Client: The target is a C_GCAxxG_C_C family protein from Bacteroidia, possibly just one domain of it: MGKKLKRRDFIGWAGALAAGSFMLGACFRDKETGKSTAGDKIEENRAMPRDLVFTLLDQKVDHYMQLSYNCAQSSYLALEEQFGLKGDQVLKALTPLPGIAERGETCGAVTGPLMVFGLIYGRGKDRLDDWNIYRDSLVPSGKFCRLFEQEFGSTMCRDIQKDKFGRSFDLTNPEDLREFQAADATARCSSVVRKAVRMAAEIILDNTNELL

The starting design is a 93-residue minibinder: SNRERRFGLEQVVAIAEALLRFIQRDLADARADLANGRGDPDAIRADIAEAEEEIRMLKRFIREIKEALRNGDLDRASEVAAQLIAYLMYLAQ

In silico complex, binder last:
Amino acid sequence: MGKKLKRRDFIGWAGALAAGSFMLGACFRDKETGKSTAGDKIEENRAMPRDLVFTLLDQKVDHYMQLSYNCAQSSYLALEEQFGLKGDQVLKALTPLPGIAERGETCGAVTGPLMVFGLIYGRGKDRLDDWNIYRDSLVPSGKFCRLFEQEFGSTMCRDIQKDKFGRSFDLTNPEDLREFQAADATARCSSVVRKAVRMAAEIILDNTNELL
Amino acid sequence: SNRERRFGLEQVVAIAEALLRFIQRDLADARADLANGRGDPDAIRADIAEAEEEIRMLKRFIREIKEALRNGDLDRASEVAAQLIAYLMYLAQ
């Protein structure tokens, strides 16, 4: 009896989420009539089976990686949409962030989620003098970076590429870019982005100290 | 747009696949309980039969939606997705 109720709850959530995805795709309307806030969307995701949260995030990552070829924008956008954040200017600002202008520095799979943590736990101009918000924001952000380093050995794009491809690429060099693209690197990098996005999401789901 | 319809349909498939994995784990647990004499065997056999039917239905829906998406037939994919959603709502009541 308890197992059947647990399965029915999962089915109920799956049905509701599938209906929502179907209706959004069919109409592609903004959810303005729903009036849901980012705080409301985060709480909705906390109530949902985590397997479904992670499944939807994986699908968004794969979609945006194939569309954009940009780890920073794709990781950010998957999380932004899942949690109902509003940050089109943040998305635009992330354009040059993979590898810090493709210098092999910090991976886009790190900088994208860090912007999300800034939106959720950070301070705006009206609180710029609040030292505690700044320092407290480093708790979830630092945890994310430590988990990423434990999984991948480094936050640096050159190190991750060397592990994945046996070499690093200078993606500002046209020949290296062609070789990177020819190696189907988007699919290989998507695995890194999916794991990073799941790490960030798990931290958000576990941490109730948002400042939205 | 057809891009937006395709994205939404791909999300429906991803959700259905997650549900399929959940029910398969649930079925495996029920079979283990039956084999080890844990619980009421008649209730467990009924639950196993329900899970097996749900798995068969989900596999069929997923296969048909994916095939329609591969063929670029978004109208057919949408029709099957609507049937899947109705089925899930029925199961959840």

How does it sit?

Consultant: The structures and binding effects I describe are plausible, but all are computed rather than measured. The binder's first and third helices cover a largely nonpolar helical surface running from the target's Phe10 to its Phe22. The first helix also reaches the target's Leu56, Gln59 and His63, while acidic residues from the first and second helices gather around the target's Arg7.

Client: Binder Glu4 grazes target Gly25 and Phe28, and Glu50 forms salt bridges with target Lys4 and Arg7. How does binding shift, if at all, with E4K and E50D?

Consultant: It isn't predicted to shift, so the starting design stays. The new lysine only brushes Gly25. The shorter Asp50 still pairs with target Lys4 but loses Arg7, suggesting that this bridge is dispensable.

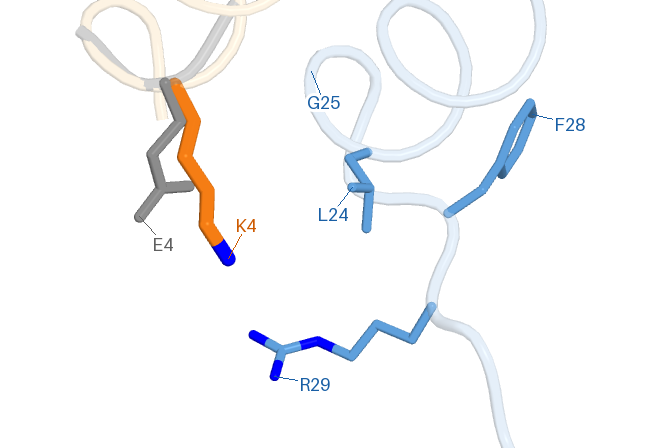
E4K near target Gly25 and Phe28, with the old side chain gray, the new one orange and the target's residues blue. These views use one predicted model apiece and draw its polar contacts as dashes; the description keeps to bonds found in a majority of the models.

Client: Binder Glu54 pairs with target Arg7, and Ile85 rests on target Ala18, Ala19 and Phe22. Imagine a design with E54A and I85M. How would its affinity compare?

Consultant: Predicted affinity is far lower, with no reliable binding arrangement. Losing a charge beside Arg7 could be responsible, as could the longer, more flexible methionine.

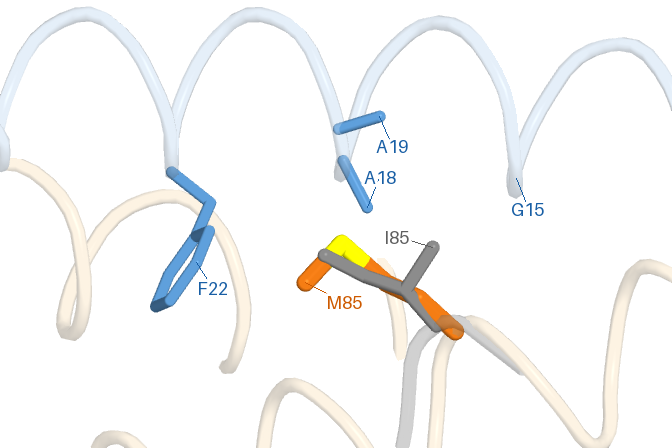
I85M beside target Ala18, Ala19 and Phe22.

Client: Binder Ile23 lies against that same Arg7. Up, down or flat for I23L with E54K?

Consultant: Sharply down in the prediction, again without a dependable placement. Lysine puts a positive charge where glutamate complemented the arginine. Both designs that replace Glu54 fare badly, which points to it, though neither changes it alone.

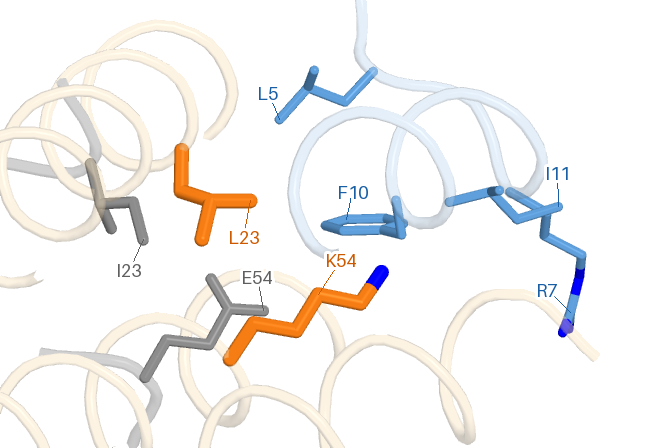
E54K and I23L near target Arg7, Phe10 and Ile11.

Client: Binder Ile15 contacts target Ala14, Leu17, Ala18 and Leu56, and Arg25 pairs with target Asp51. Is binding better with I15M and R25N?

Consultant: No, it's predicted to be about the same. Methionine gives up Ala14 but reaches Leu52 and Thr55, while Asn25 makes no lasting contact. The site seems to accept another sizeable nonpolar residue, unless a gain there masks the lost salt bridge.

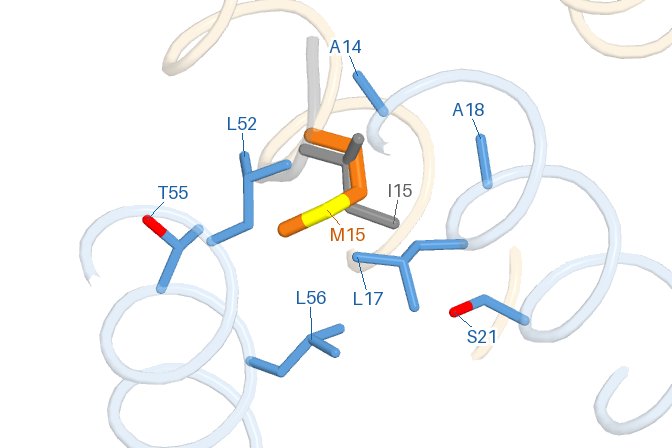
I15M among target Leu17, Ala18, Leu52, Thr55 and Leu56.

Client: The binder's Phe22 leans on target Arg7 and Phe10, and Glu50 has its bridges to target Lys4 and Arg7. Do F22L and E50A make a weaker or stronger partner?

Consultant: Neither, by the prediction. Leucine keeps the ring's partners, and Ala50 just skims Arg7. Glu50's charge appears unnecessary.

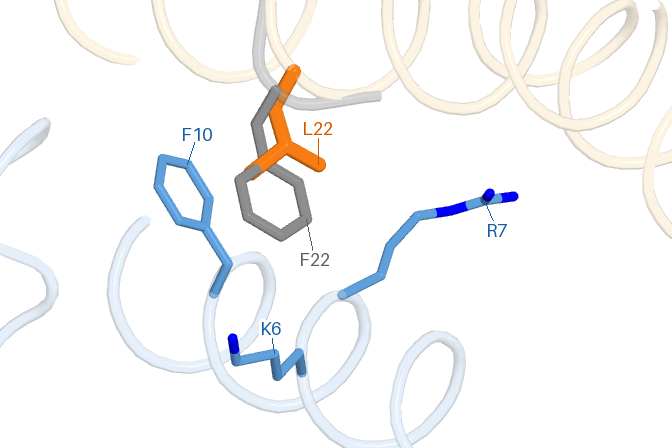
F22L beside target Arg7 and Phe10.

Client: Is it true that E50A with I85E, replacing the isoleucine on target Ala18, Ala19 and Phe22, would leave binding unaffected?

Consultant: Yes, predicted binding is essentially unaffected. Ala50 again skims Arg7, Glu85 touches only Ala19, and binder Leu9 and Met89 lose their packing. The contacts don't explain why this costs so little.

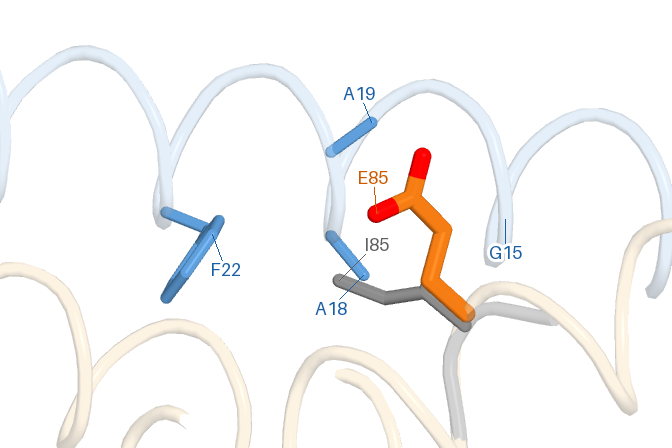
I85E near target Ala18, Ala19 and Phe22.

Client: Binder Phe7 sits against target Gln59 and His63, and Asp26 pairs with target Arg7. Does binding shift with F7H and D26E?

Consultant: No shift is expected, and the starting design is still the best so far. Histidine leaves Gln59 but packs and hydrogen-bonds with His63, perhaps an even trade. The longer Glu26 loses the salt bridge, only grazing target Lys3 and Arg7.

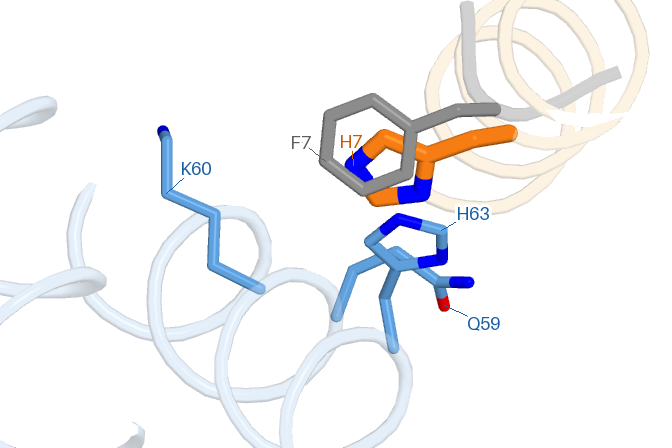
F7H beside target Gln59 and His63.

Client: Imagine F22I with I85M, changing the binder's ring on target Arg7 and Phe10 and its isoleucine on target Ala18, Ala19 and Phe22. How would affinity compare?

Consultant: It's predicted to be lower. Met85 keeps its partners, but Ile22 loses Arg7, as does binder Asp47. Isoleucine, branched near the backbone, may lack the reach of phenylalanine or leucine. However, both designs with Met85 do worse, so it may share the blame.

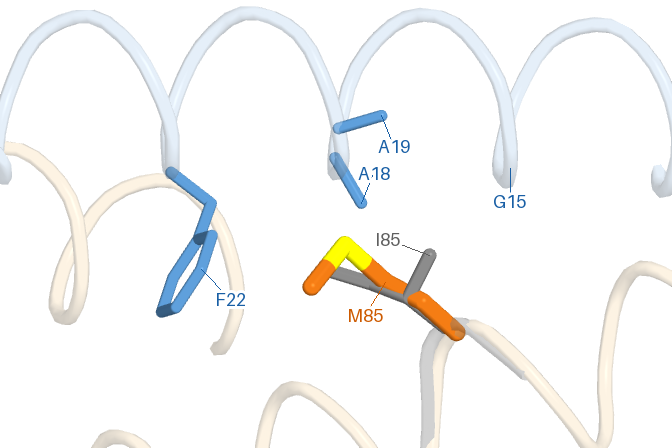
I85M against target Ala18, Ala19 and Phe22.

Client: Binder Phe7 touches target Gln59 and His63, and Ala51 hardly reaches target Arg7. Up, down or flat for F7Y with A51L?

Consultant: Up, as modelled, making this the best design so far. Tyrosine keeps the ring contacts and adds a hydrogen bond to target Glu81, while Leu51 packs against Arg7. Either could supply the gain, which comes despite binder Ile23 and Glu50 losing Arg7.

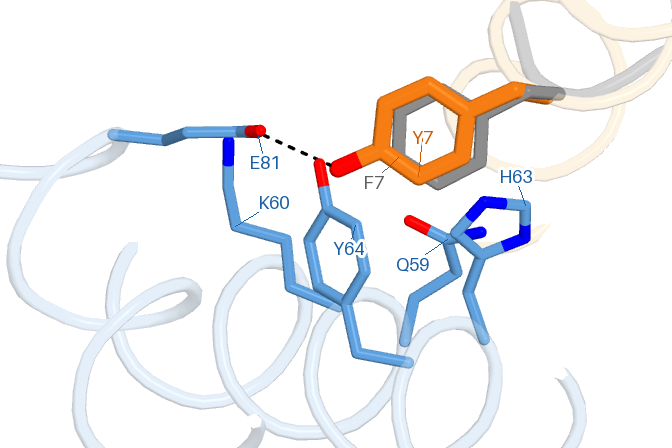
F7Y among target Gln59, His63 and Glu81.

Client: In that design, binder Glu10 brushes target Gln59, and the binder's Phe22 lies on target Arg7 and Phe10. Is binding better with E10N and F22Y?

Consultant: Yes, it's predicted to be better, and both edits carry forward. Asn10 settles against Gln59, Tyr22 keeps the same partners, and binder Glu4 now meets target Cys27. The shorter, neutral asparagine may fit more closely; the contacts show no specific role for the new hydroxyl.

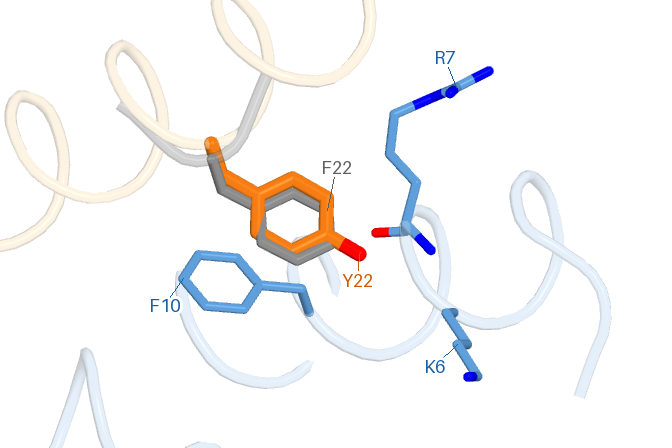
F22Y beside target Arg7 and Phe10.

Client: Binder Tyr7 now touches target Gln59, Lys60 and His63 and bonds to Glu81, while Tyr22 covers target Arg7 and Phe10. Weaker or stronger with Y7H and Y22F?

Consultant: Weaker, the prediction suggests. His7 retains only His63, whereas the phenylalanine keeps tyrosine's contacts. The smaller ring's loss of reach at position 7 is the more visible explanation.

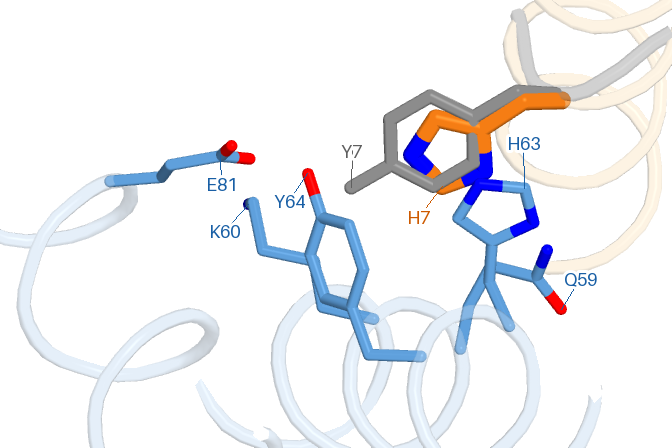
Y7H near target Gln59, Lys60, His63 and Glu81.

Client: Binder Asn10 rests on target Gln59, and Met89 on target Gly15. Is it true that N10E and M89Q would leave binding unaffected?

Consultant: No, predicted binding drops. Glu10 scarcely touches Gln59, Gln89 has no stable contact, and binder Tyr7 loses target Lys60. This fits a preference for asparagine at 10, though a polar glutamine may also cover the exposed glycine less well.

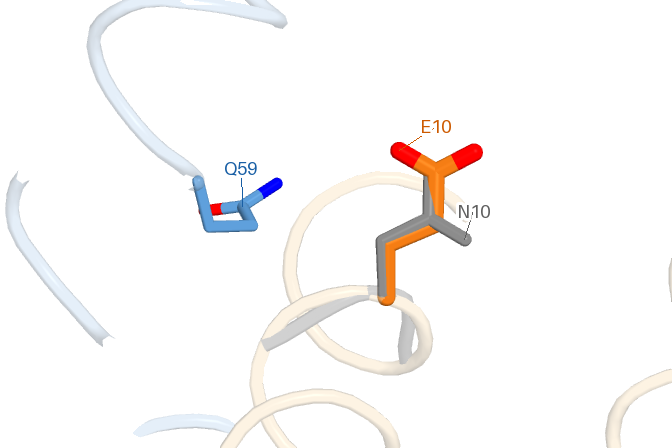
N10E beside target Gln59.

Client: Binder Ala81 touches the target's Phe22, as does Ile85, which also covers target Ala18 and Ala19. How does binding shift with A81I and I85Y?

Consultant: It holds level in the prediction, so neither edit is kept. Ile81 stays on that phenylalanine, while Tyr85 lies over target Gly15 and Ala19. The extra bulk seems to move contacts without improving them.

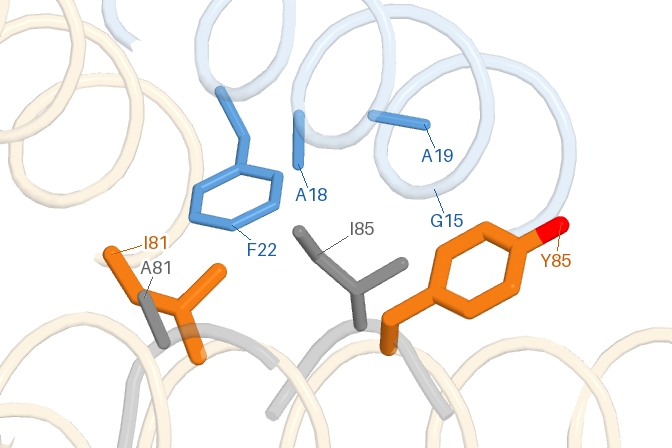
I85Y and A81I near target Gly15, Ala19 and Phe22.

Client: Imagine I15V with Y22E. Binder Ile15 sits among target Ala14, Leu17, Ala18 and Leu56, and Tyr22 on target Arg7 and Phe10. How would affinity compare?

Consultant: Expected affinity is lower than for the best design so far. Valine loses Leu17 and Ala18, and Glu22 touches Phe10 without pairing with Arg7. Both edits remove nonpolar surface, probably outweighing a new hydrogen bond from binder Gln11 to the target's backbone at Leu56.

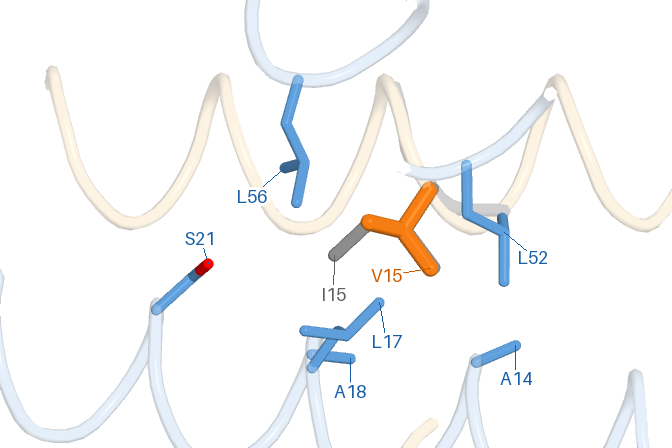
I15V among target Ala14, Leu17, Ala18 and Leu56.

Client: Binder Arg3 just grazes target Leu67. Up, down or flat for R3E, with Y22E again replacing the ring on target Arg7 and Phe10?

Consultant: The prediction is down. Glu3 makes no sustained contact, and Glu22 again misses Arg7, this time sitting near the like charge of target Asp51. Glutamate seems a poor fit at 22, although it never appears alone.

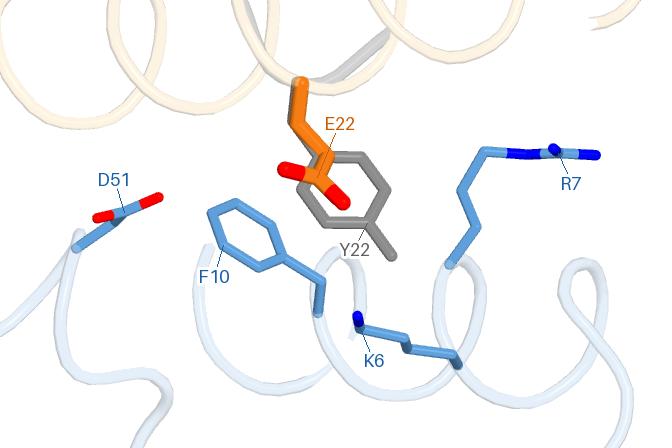
Y22E near target Arg7, Phe10 and Asp51.

Client: Binder Tyr7 spans target Gln59, Lys60, His63 and Glu81, and Ile15 fills the patch by target Leu17 and Leu56. Is binding better with Y7D and I15Q?

Consultant: No, it's predicted to be far worse, with no trustworthy docked structure. Aspartate would remove the ring and bring negative charge toward Glu81, and glutamine would put a polar group among nonpolar residues. Either might be enough.

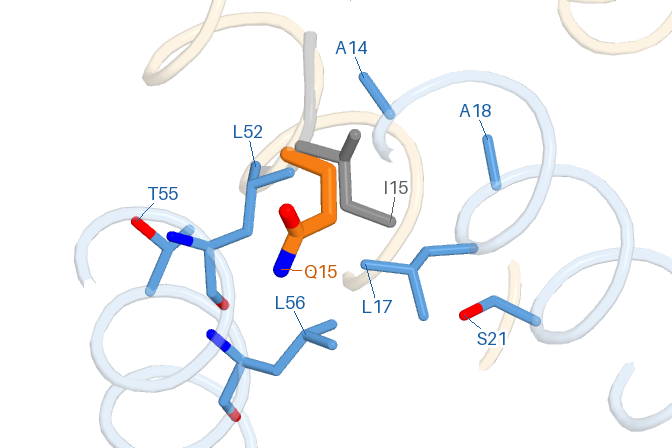
I15Q, laid onto the earlier design's pose, among target Ala14, Leu17, Ala18 and Leu56.

Client: Binder Gln11 hydrogen-bonds to target Ser21 and Gln59, and lies against both and Leu56. Does Q11L make a weaker or stronger partner?

Consultant: Stronger, as predicted, and it becomes the best design so far. Leucine keeps the packing without the hydrogen bonds, binder Tyr7 now packs against target Glu81, and binder Asp47 pairs with target Lys4. The gain belongs to this single edit. Leucine probably buries more favorably beside Leu56, whereas glutamine's bonds may only replace those it made with water.

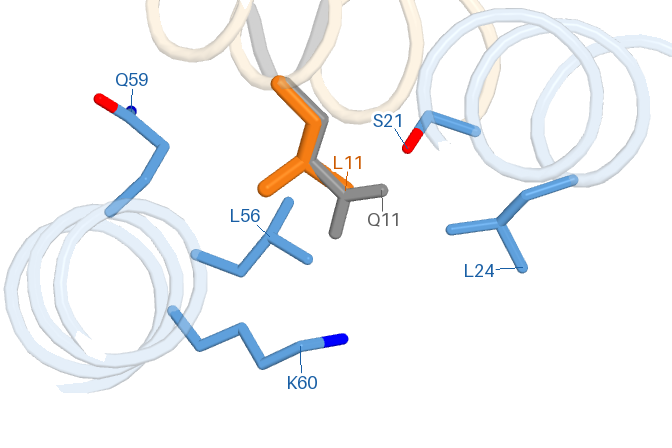
Q11L among target Ser21, Leu56 and Gln59.

Client: Which design is best overall?

Consultant: The one carrying F7Y, E10N, Q11L, F22Y and A51L, predicted to bind far better than the start, with a confidently modelled interface: SNRERRYGLNLVVAIAEALLRYIQRDLADARADLANGRGDPDAIRADIAELEEEIRMLKRFIREIKEALRNGDLDRASEVAAQLIAYLMYLAQ

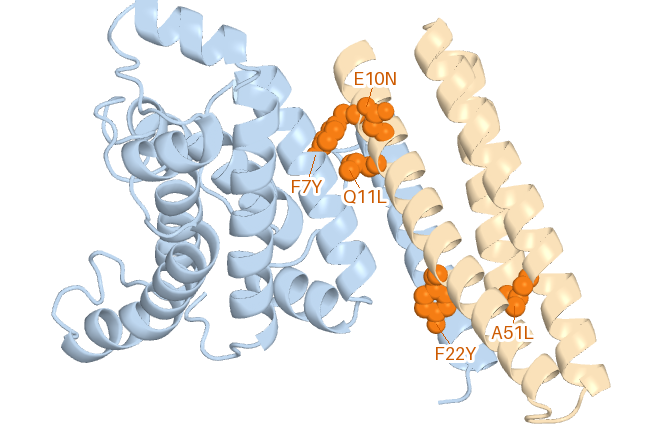
The whole final complex, with the target pale blue, the binder pale orange and the side chains that differ from the start as orange spheres.

Client: What does this target want from a binder?

Consultant: The predictions favor nonpolar packing along the binder's first helix: leucine at 11, and isoleucine or methionine at 15, against the surface around target Leu56. They also favor tyrosine at 7 reaching target His63 and Glu81, asparagine at 10 against target Gln59, and tyrosine at 22 with leucine at 51 against target Arg7. Only Leu11 has its benefit isolated.

The binder's third helix covers the target's Ile11, Gly15 and Phe22 with nonpolar residues, and added bulk at 81 and 85 brings no predicted gain. Near Arg7, the predictions favor keeping Glu54, although it isn't among the final design's modelled contacts, while Glu50 looks expendable. On the evidence of paired edits, they disfavor aspartate or histidine in place of Tyr7, valine or glutamine at 15, glutamate or isoleucine at 22, methionine at 85 and glutamine at 89.